Substitutions in a minibinder against a Zobellviridae lysozyme

The target was a lysozyme from unclassified Zobellviridae.

Target sequence: MNQWTKRLLASGTILAAVTGGVVKLNEGYSERAYKDTAGVLTICYGETKGVKAGTVKTRSQCDAQLQESLAVHGAIFNDVPASVPDVVALGMLDMAYNIGVYGFNNSVAKQLILTGDFAKASEAVLSWRYITRNGKKYDCSQLVNGKPNKVCWGLWERRKWESKAIGNGFKTPQEALSELNSIYGK

Starting binder, 65 residues: QTKEEKEEELKEIRNQMLEHLDNLEGEFEEMIRLGFSEKKIKEIINKFKLQLMIMFKAYKKIKND

In silico complex, binder last:
């Protein structure tokens, strides 16, 4: 486990980033494979790699998978200076779980974070709002008849939270977690 | 691996490649808005192209197995 993941783990909030919020994602924790809102097979704390329909894992296997997952996703911190605030790093990790390590490492937001331009990085994060489902593009931020779309509005809500975190908009990781839980209604 | 599992995996990679192109478009728009240099824009676009080629290689390997 690298220094950044140890640092975020010590803050007590790293699991919230992995799971996307205690209240909502505790309902999403599953020892059985399920499809998320984008139709992607998912298990445990939100892992999708190698997941097949009918896959079942124990709590112990899910926890071991989480530790391996944190090691993989922590690679986004290899070039990140220790001066980056914890709340920014929390948002970075959450986003890397959502869009992938390679995607985040090569993103405009990552480049701006490395230069300390957190406000601009916050704005750049919001461009990551599209999914493809059955060959069709969806804008997760789109309103349909003045209401949130029924396809992926949850991704858009999570992206806005990541944007605020990456923009250094929380005083502590605990404040970031509290707002995320408040969004999902505790 | 069953035929149905293989076809579902191919559909997922195809969806991911399409999604990747949409994300590249969004990143390009942000780089223009933020005034990134031509050199930096080219550098970032080239990394997205590399990832797309990796996805296509994976797609082709599964399809041909």
């Amino acid at each position: 486990m690298n220094q950044w993941t140890k640092r975020l783990l010590a803050s007590g909030t790293i699991l919230a980033a992995v799971t996307g919020g205690v209240v909502k994602l505790n309902e999403g924790y599953s020892e059985r494979a399920y499809k998320d809102t984008a139709g992607v097979l998912t298990i445990c704390y939100g892992e999708t790699k190698g997941v097949k329909a009918g896959t079942v894992k124990t709590r112990s296997q899910c926890d071991a998978q989480l530790q391996e997952s944190l090691a993989v996703h922590g690679a986004i911190f290899n070039d990140v200076p220790a001066s980056v605030p914890d709340v920014v790093a929390l948002g970075m990790l959450d986003m890397a779980y959502n869009i992938g390590v390679y995607g985040f490492n090569n993103s405009v937001a990552k480049q701006l974070i490395l230069t300390g331009d957190f406000a601009k990085a916050s704005e750049a994060v919001l461009s990551w709002r599209y999914i493809t489902r059955n060959g069709k593009k969806y804008d997760c931020s789109q309103l349909v008849n003045g209401k949130p779309n029924k396809v992926c509005w949850g991704l858009w809500e999570r992206r806005k939270w990541e944007s605020k975190a990456i923009g250094n908009g929380f005083k502590t990781p605990q404040e970031a977690l509290s707002e995320l839980n408040s969004i999902y209604g505790k | 691996q069953t035929k149905e599992e293989k076809e579902e995996e191919l559909k997922e990679i195809r969806n991911q490649m399409l999604e990747h192109l949409d994300n590249l478009e969004g990143e390009f728009e942000e780089m223009i808005r933020l005034g990134f240099s031509e050199k930096k824009i080219k550098e970032i676009i080239n990394k997205f192209k590399l990832q797309l080629m990796i996805m296509f290689k994976a797609y082709k390997k599964i399809k041909n197995d």

Every structure here was computed, and every verdict on binding is a prediction drawn from a modelled interface, not a measurement.

We began with p.Ile44Val/p.Phe48Asn in the binder's second helix. Ile44 had grazed target Asn106 and Gln111, and Phe48 had rested against target Trp128. Benchmarked against the parent, meaning the best design so far, this candidate ranked far lower for predicted binding. Both new residues only brushed target Asn106. Shrinking two hydrophobic side chains and making one polar may have cost too much packing.

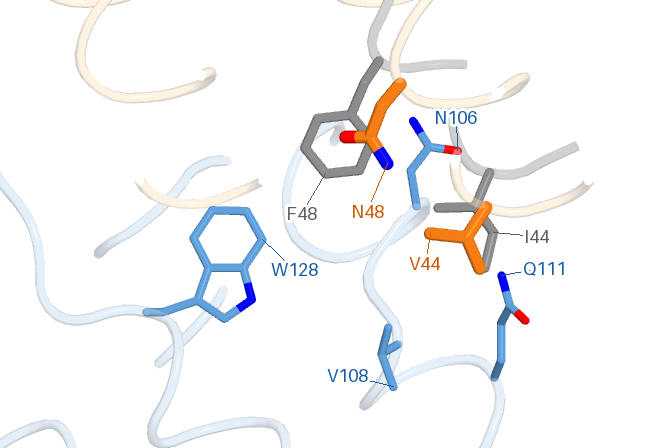
The p.Ile44Val/p.Phe48Asn sites near target Asn106, Gln111 and Trp128, with old side chains gray, new ones orange and target residues blue. Dashes in these pictures mark polar contacts in a single prediction; only those that persist from model to model count as bonds in the text.

Next came p.Glu27Gln/p.Phe48Val, again replacing the ring beside target Trp128. Glu27, in the first helix, had lain against target Ser107, Val108 and Trp128, hydrogen bonding to Trp128 and the Val108 backbone. Engineered into the parent, the pair was predicted to loosen binding greatly. No reliable pose emerged. Glutamine trades one of glutamate's accepting oxygens for a donor group, which might have upset those bonds.

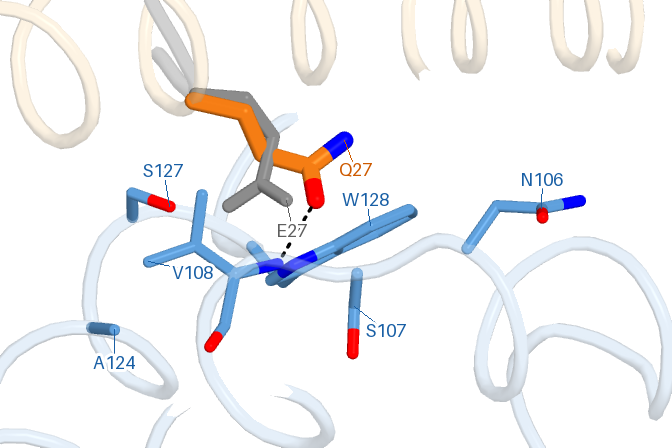
The p.Glu27Gln site with target Ser107, Val108 and Trp128.

In p.Glu19Met/p.Phe48Val, the same valine had a different partner. Glu19, in the first helix, had touched target Ile131 and Thr132 and bonded to the Thr132 backbone. Carrying these substitutions, the modelled complex appeared more stable, and this candidate became the parent.

Met19 now lay against target Ile99 and Trp128, plausibly a good home for a flexible, nonpolar chain, while Val48 only skimmed target Asn106. The contacts along the helix shifted too: binder Asn15 and Leu18 left target Thr132, binder Asp22 formed hydrogen bonds to it, and binder His20 reached target Trp128. Neither substitution could claim the gain alone, but Phe48 was evidently dispensable here, which cast suspicion on the earlier Gln27.

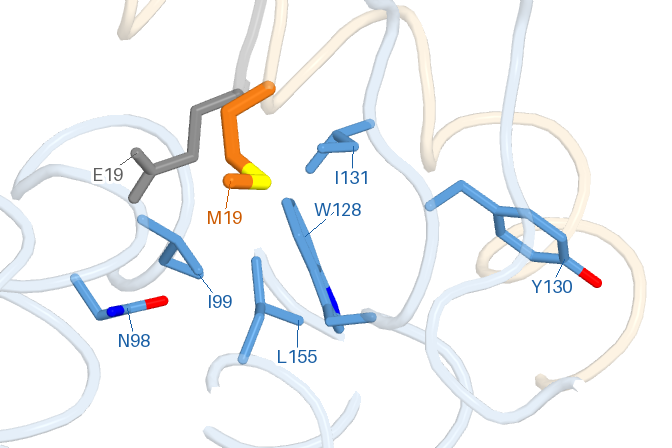
The p.Glu19Met site with target Ile99, Trp128 and Ile131, the old binder overlaid on the new pose.

We then turned to p.Glu12Gln/p.Arg33Ser, both in the first helix. Glu12 had just reached target Lys49, and Arg33 had formed a salt bridge with target Glu123. In this binder, the pair sharply reduced predicted binding. Neither new residue kept a steady contact, so the likely cost was the removal of two charges that complemented the target.

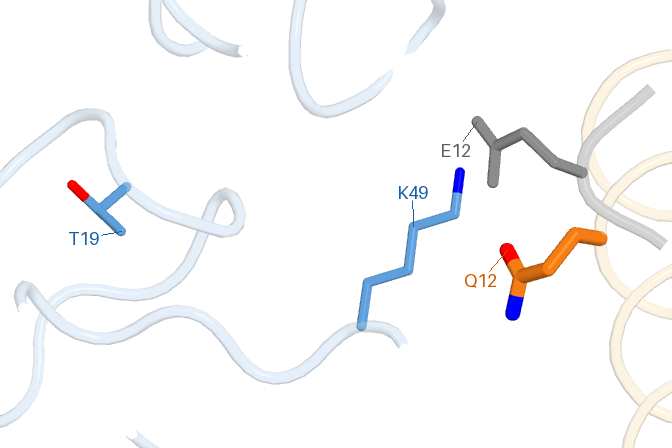
The p.Glu12Gln site with target Thr19 and Lys49.

With p.Glu27Asp/p.Met55Tyr, we returned to the glutamate bonded to target Val108 and Trp128, along with a second-helix methionine that had leaned on target Tyr102. Set against the parent, the candidate ranked far lower for predicted binding. The model could not place it with confidence. Aspartate keeps the charge but is one carbon shorter, so reach may have mattered, although the tyrosine could also have contributed.

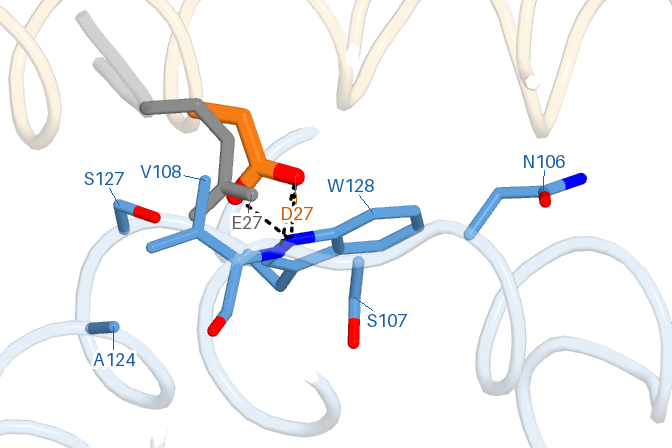
The p.Glu27Asp site with target Ser107, Val108 and Trp128.

The following candidate was p.Asn23Asp/p.Phe36Trp. Asn23, in the first helix, had nestled against target Trp128 and Tyr130 and bonded to the backbone of target Arg129 and Tyr130. Phe36, in the binder's loop, had touched target Val108 and Leu112. Built into the parent, these substitutions were expected to loosen binding severely. Again the pose was uncertain. Asparagine can both donate and accept hydrogen bonds along a backbone, and aspartate may have failed because it only accepts.

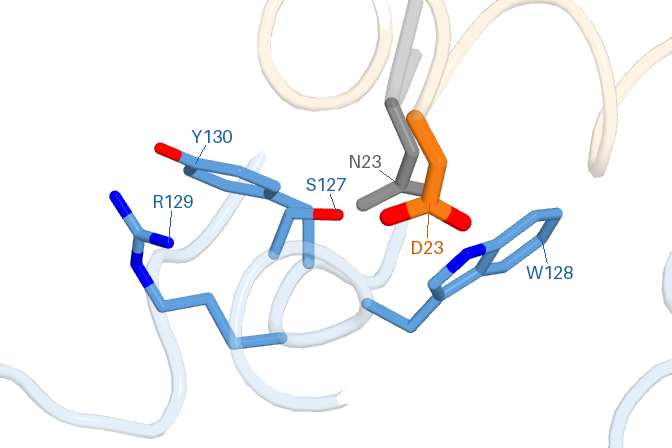
The p.Asn23Asp site with target Trp128, Arg129 and Tyr130.

Then came p.Gln16Trp/p.Lys40Asn. Gln16, in the first helix, had sat against target Gly100, and Lys40, in the second, had hydrogen bonded to target Gln111. With this pair, the modelled complex appeared less stable than the parent's. Trp16 merely grazed target Ile99, Tyr102 and Gly103, and Asn40 had no lasting partner. Despite some new contacts elsewhere, this particular ring seemed to fit too loosely to repay what was lost.

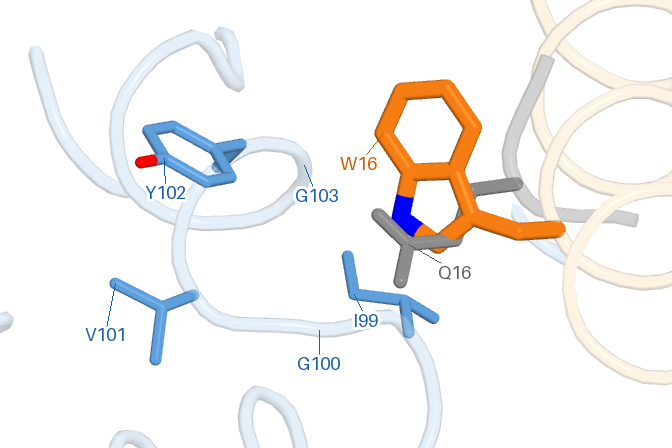
The p.Gln16Trp site with target Ile99, Gly100, Tyr102 and Gly103.

In p.Glu27Arg/p.Gln51Arg, arginines replaced the glutamate at target Val108 and Trp128 and a second-helix glutamine that had touched target Tyr102. Together they cut predicted binding drastically, leaving no dependable pose. Arginine is a bulky, positive hydrogen bond donor, presumably a poor match for a site where a backbone amide and an indole offer donors of their own.

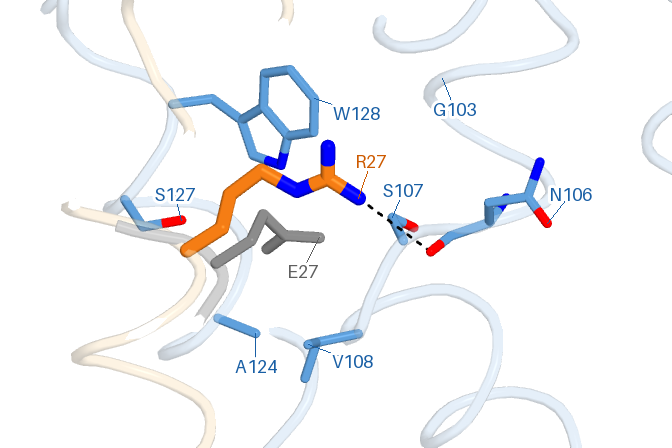
The p.Glu27Arg site with target Ser107, Val108 and Trp128.

We moved on to p.Glu12Met/p.Asp22Asn. Glu12 had been lightly touching target Lys49. Asp22, in the first helix, had lain on the target's strands at Tyr130 and Ile131, bonding to the side chain and backbone of target Thr132 and, through its own backbone, to target Lys137. Compared with the parent, the candidate ranked far lower for predicted binding.

Met12 only brushed target Val40 and Thr48. Asn22 kept most of its bonds but lost the one to the Thr132 backbone and the contact with Ile131, and binder His20 left target Trp128. These modest changes did not fully explain so large a drop.

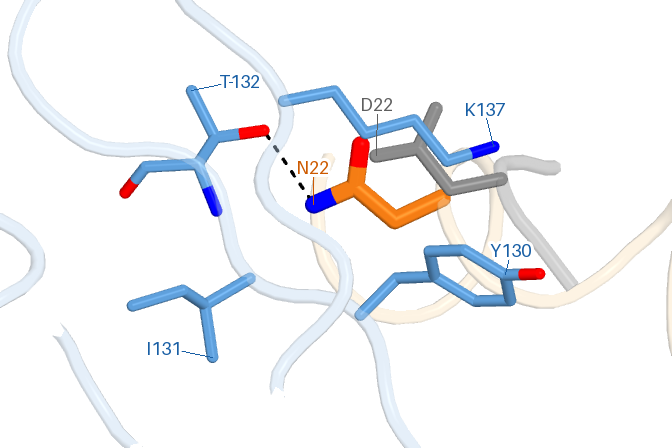
The p.Asp22Asn site with target Tyr130, Ile131, Thr132 and Lys137.

The next pair was p.Gln16Ser/p.Leu34Glu. Gln16 had touched target Gly100, and Leu34, at the end of the first helix, had rested on target Lys120. Introduced into the parent, the pair was predicted to weaken binding greatly. Glu34 did form a salt bridge with Lys120, but Ser16 made no steady contact and binder His20 lost target Trp128. Perhaps an exposed ion pair could not repay the lost packing, especially with the new charge pressed against nonpolar target Leu112.

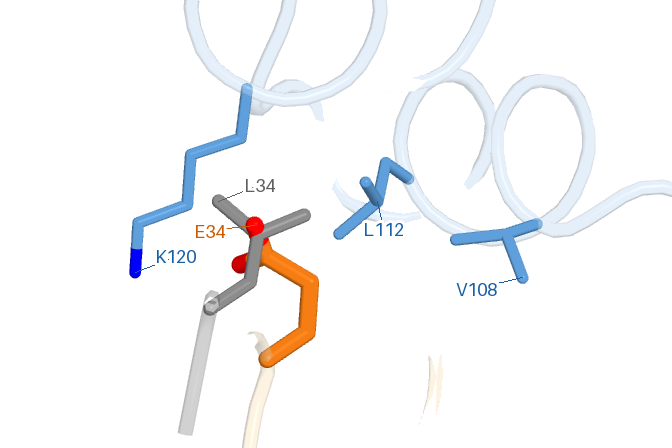
The p.Leu34Glu site with target Val108, Leu112 and Lys120.

In p.Arg33Glu/p.Met55Phe, the original residues had paired with target Glu123 and touched target Tyr102, respectively. Carrying both substitutions, the modelled complex appeared much less stable than the parent's. Phe55 kept the tyrosine contact, but Glu33 put a negative charge beside Glu123. Turning attraction into repulsion was the likeliest cause, and new hydrogen bonds elsewhere did not offset it.

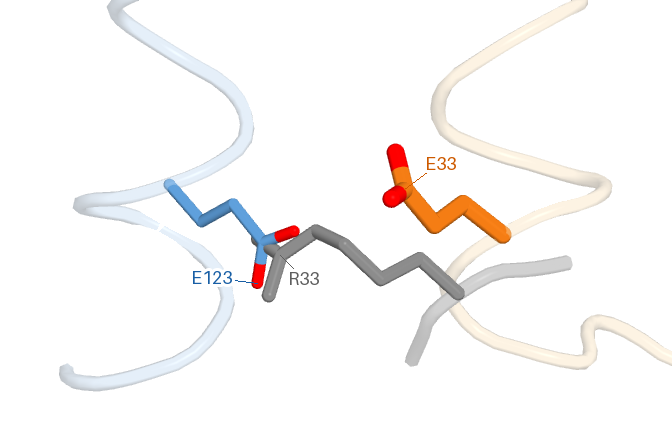
The p.Arg33Glu site with target Glu123.

Then we had p.Glu27Tyr/p.Leu34Asn, replacing the glutamate bonded to target Val108 and Trp128 and the leucine against target Lys120. In this binder, they reduced predicted binding steeply, and no trustworthy pose was found. A large ring probably could not reproduce the carboxylate's bonds, while asparagine offered less nonpolar surface than leucine.

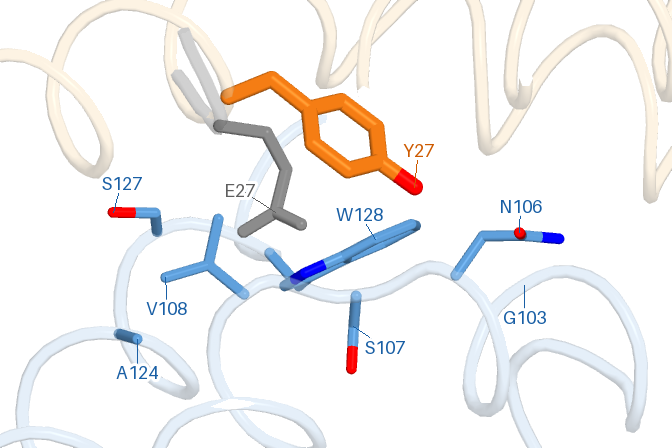
The p.Glu27Tyr site with target Ser107, Val108 and Trp128.

After that came p.Met31Trp/p.Lys47Arg. Met31, in the first helix, had sat snugly on target Val108, and Lys47, in the second, had grazed target Asn106. Benchmarked against the parent, this candidate ranked lower for predicted binding. Arg47 gained a hydrogen bond to Asn106, but Trp31 scarcely touched Val108, and binder Phe36 lost target Leu112. A rigid ring may have followed this surface less well than methionine.

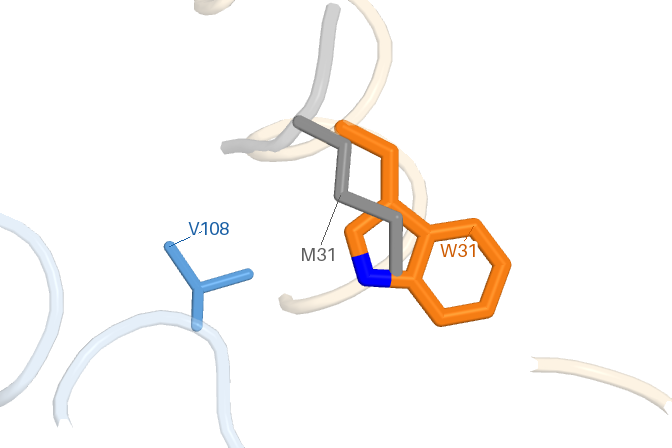
The p.Met31Trp site with target Val108.

The candidate p.Gln16Tyr/p.His20Asn changed two residues one helical turn apart. Gln16 had touched target Gly100, and His20 had lain against target Gly103 and Trp128. Engineered into the parent, the pair was predicted to tighten binding, and it was carried forward.

Tyr16 spread across target Asn98, Ile99 and Gly100 and hydrogen bonded to the backbone of target Tyr97. Asn20 stayed against Trp128 and added a bond to the Ile99 backbone. Both thus combined packing with a backbone bond, which Trp16 had not managed. That apparently outweighed binder Phe36 leaving target Val108 and Leu112 and binder Lys40 losing target Gln111, though the credit could not be divided between the substitutions.

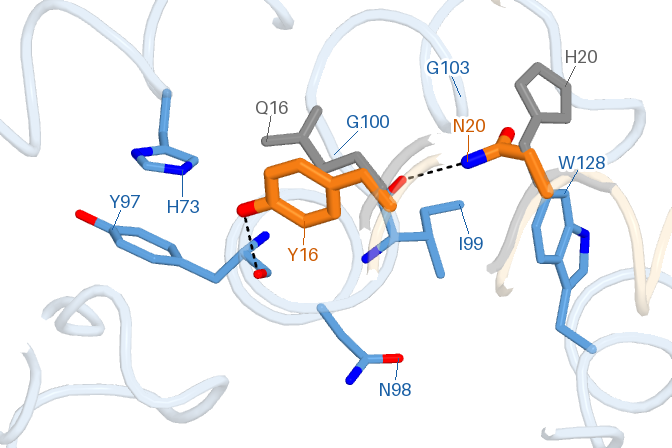
The p.Gln16Tyr/p.His20Asn sites with target Tyr97, Asn98, Ile99, Gly100 and Trp128.

On this parent we examined p.Glu12Gln/p.Asn23Asp. Glu12 by now formed a salt bridge with target Lys49, and Asn23 still bonded to the backbone of target Arg129 and Tyr130. With these substitutions, the modelled complex appeared far less stable. Gln12 lost its partner, and Asp23 shifted its bonds to target Ser127 and Trp128, apparently a poor exchange. Each substitution had now appeared in two unfavorable pairs, but neither had been tested alone.

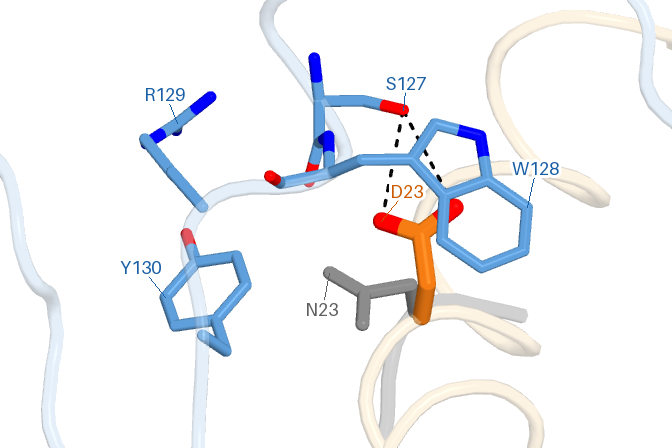
The p.Asn23Asp site with target Ser127, Trp128, Arg129 and Tyr130.

Next was p.Glu27Met/p.Met31His. Both original residues had touched target Val108, with Glu27 also bonding to its backbone and to target Trp128. In this binder, the pair greatly reduced predicted binding. His31 stayed on Val108, and Met27 still touched Trp128, but both hydrogen bonds were gone. Nonpolar contact alone seemed unable to replace the carboxylate.

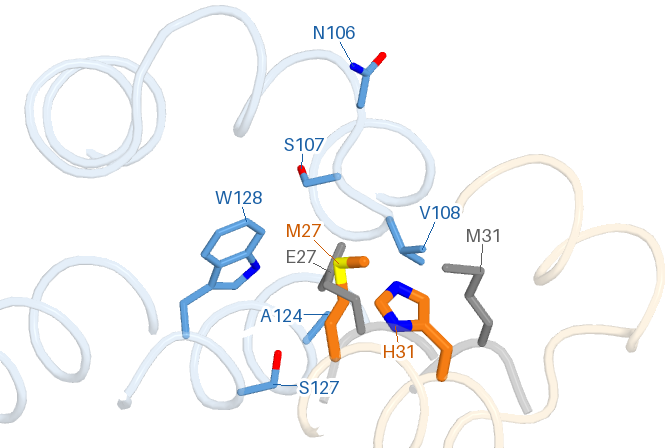
The p.Glu27Met/p.Met31His sites with target Ser107, Val108 and Trp128.

We also examined p.Glu4Met/p.Asp22Thr. Glu4, near the start of the first helix, had skimmed target Lys52, and Asp22 had bonded to target Thr132 and Lys137. Set against the parent, the candidate ranked about equally for predicted binding, and the parent was retained.

Met4 settled against Lys52. Thr22 kept one bond to Thr132 and lay against target Tyr130, Ile131 and Lys137, while binder Glu25 gained a salt bridge to that lysine. These gains may have balanced the lost bonds. They also suggested that position 22 did not strictly need a charge, so neutrality alone was unlikely to explain the earlier Asn22 result.

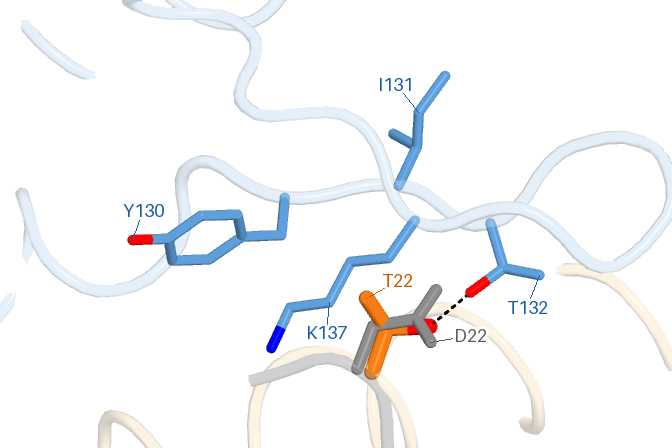
The p.Asp22Thr site with target Tyr130, Ile131, Thr132 and Lys137.

The best design overall was therefore p.Gln16Tyr/p.Glu19Met/p.His20Asn/p.Phe48Val. It ranked above the starting binder for predicted binding, and its interface was modelled with confidence.

Final sequence: QTKEEKEEELKEIRNYMLMNLDNLEGEFEEMIRLGFSEKKIKEIINKVKLQLMIMFKAYKKIKND

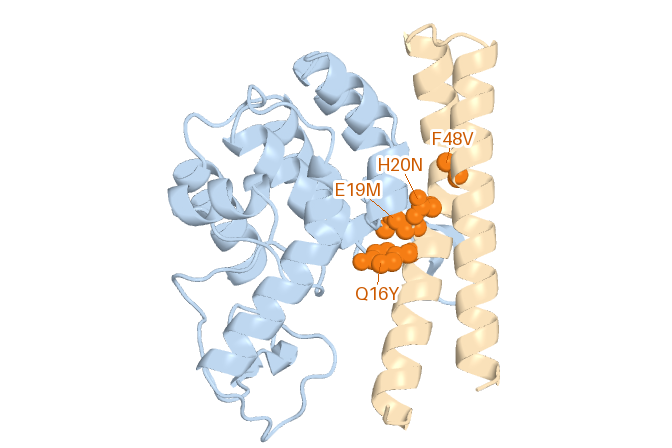
The final complex, with the target pale blue, the binder pale orange and the side chains that differ from the start as orange spheres.

So what did this target want? The predictions favored an interface carried by the binder's first helix and centered on target Trp128. Around it they favored a flexible nonpolar Met19, an aromatic Tyr16 able to bond to the target backbone, and small amides at Asn20 and Asn23 that did the same. Binder Glu27 looked the least replaceable, since every candidate that changed it fared far worse. Position 22 suited a short polar residue bonding to target Thr132, either aspartate or, in one pairing, threonine.

Toward the edges, the predictions favored complementary charges, with binder Glu12 facing target Lys49 and binder Arg33 facing target Glu123. They also favored nonpolar binder Met31 and Leu34 against target Val108 and Lys120. The second helix added Gln51 at target Tyr102 and Asn106, and needed no ring at position 48 once Met19 was present.

The predictions argued against removing or reversing those charges, putting aspartate at 23, placing tryptophan at 16 or 31, and trading packing for an isolated salt bridge. Because all the substitutions came in pairs, each of these preferences remained an inference.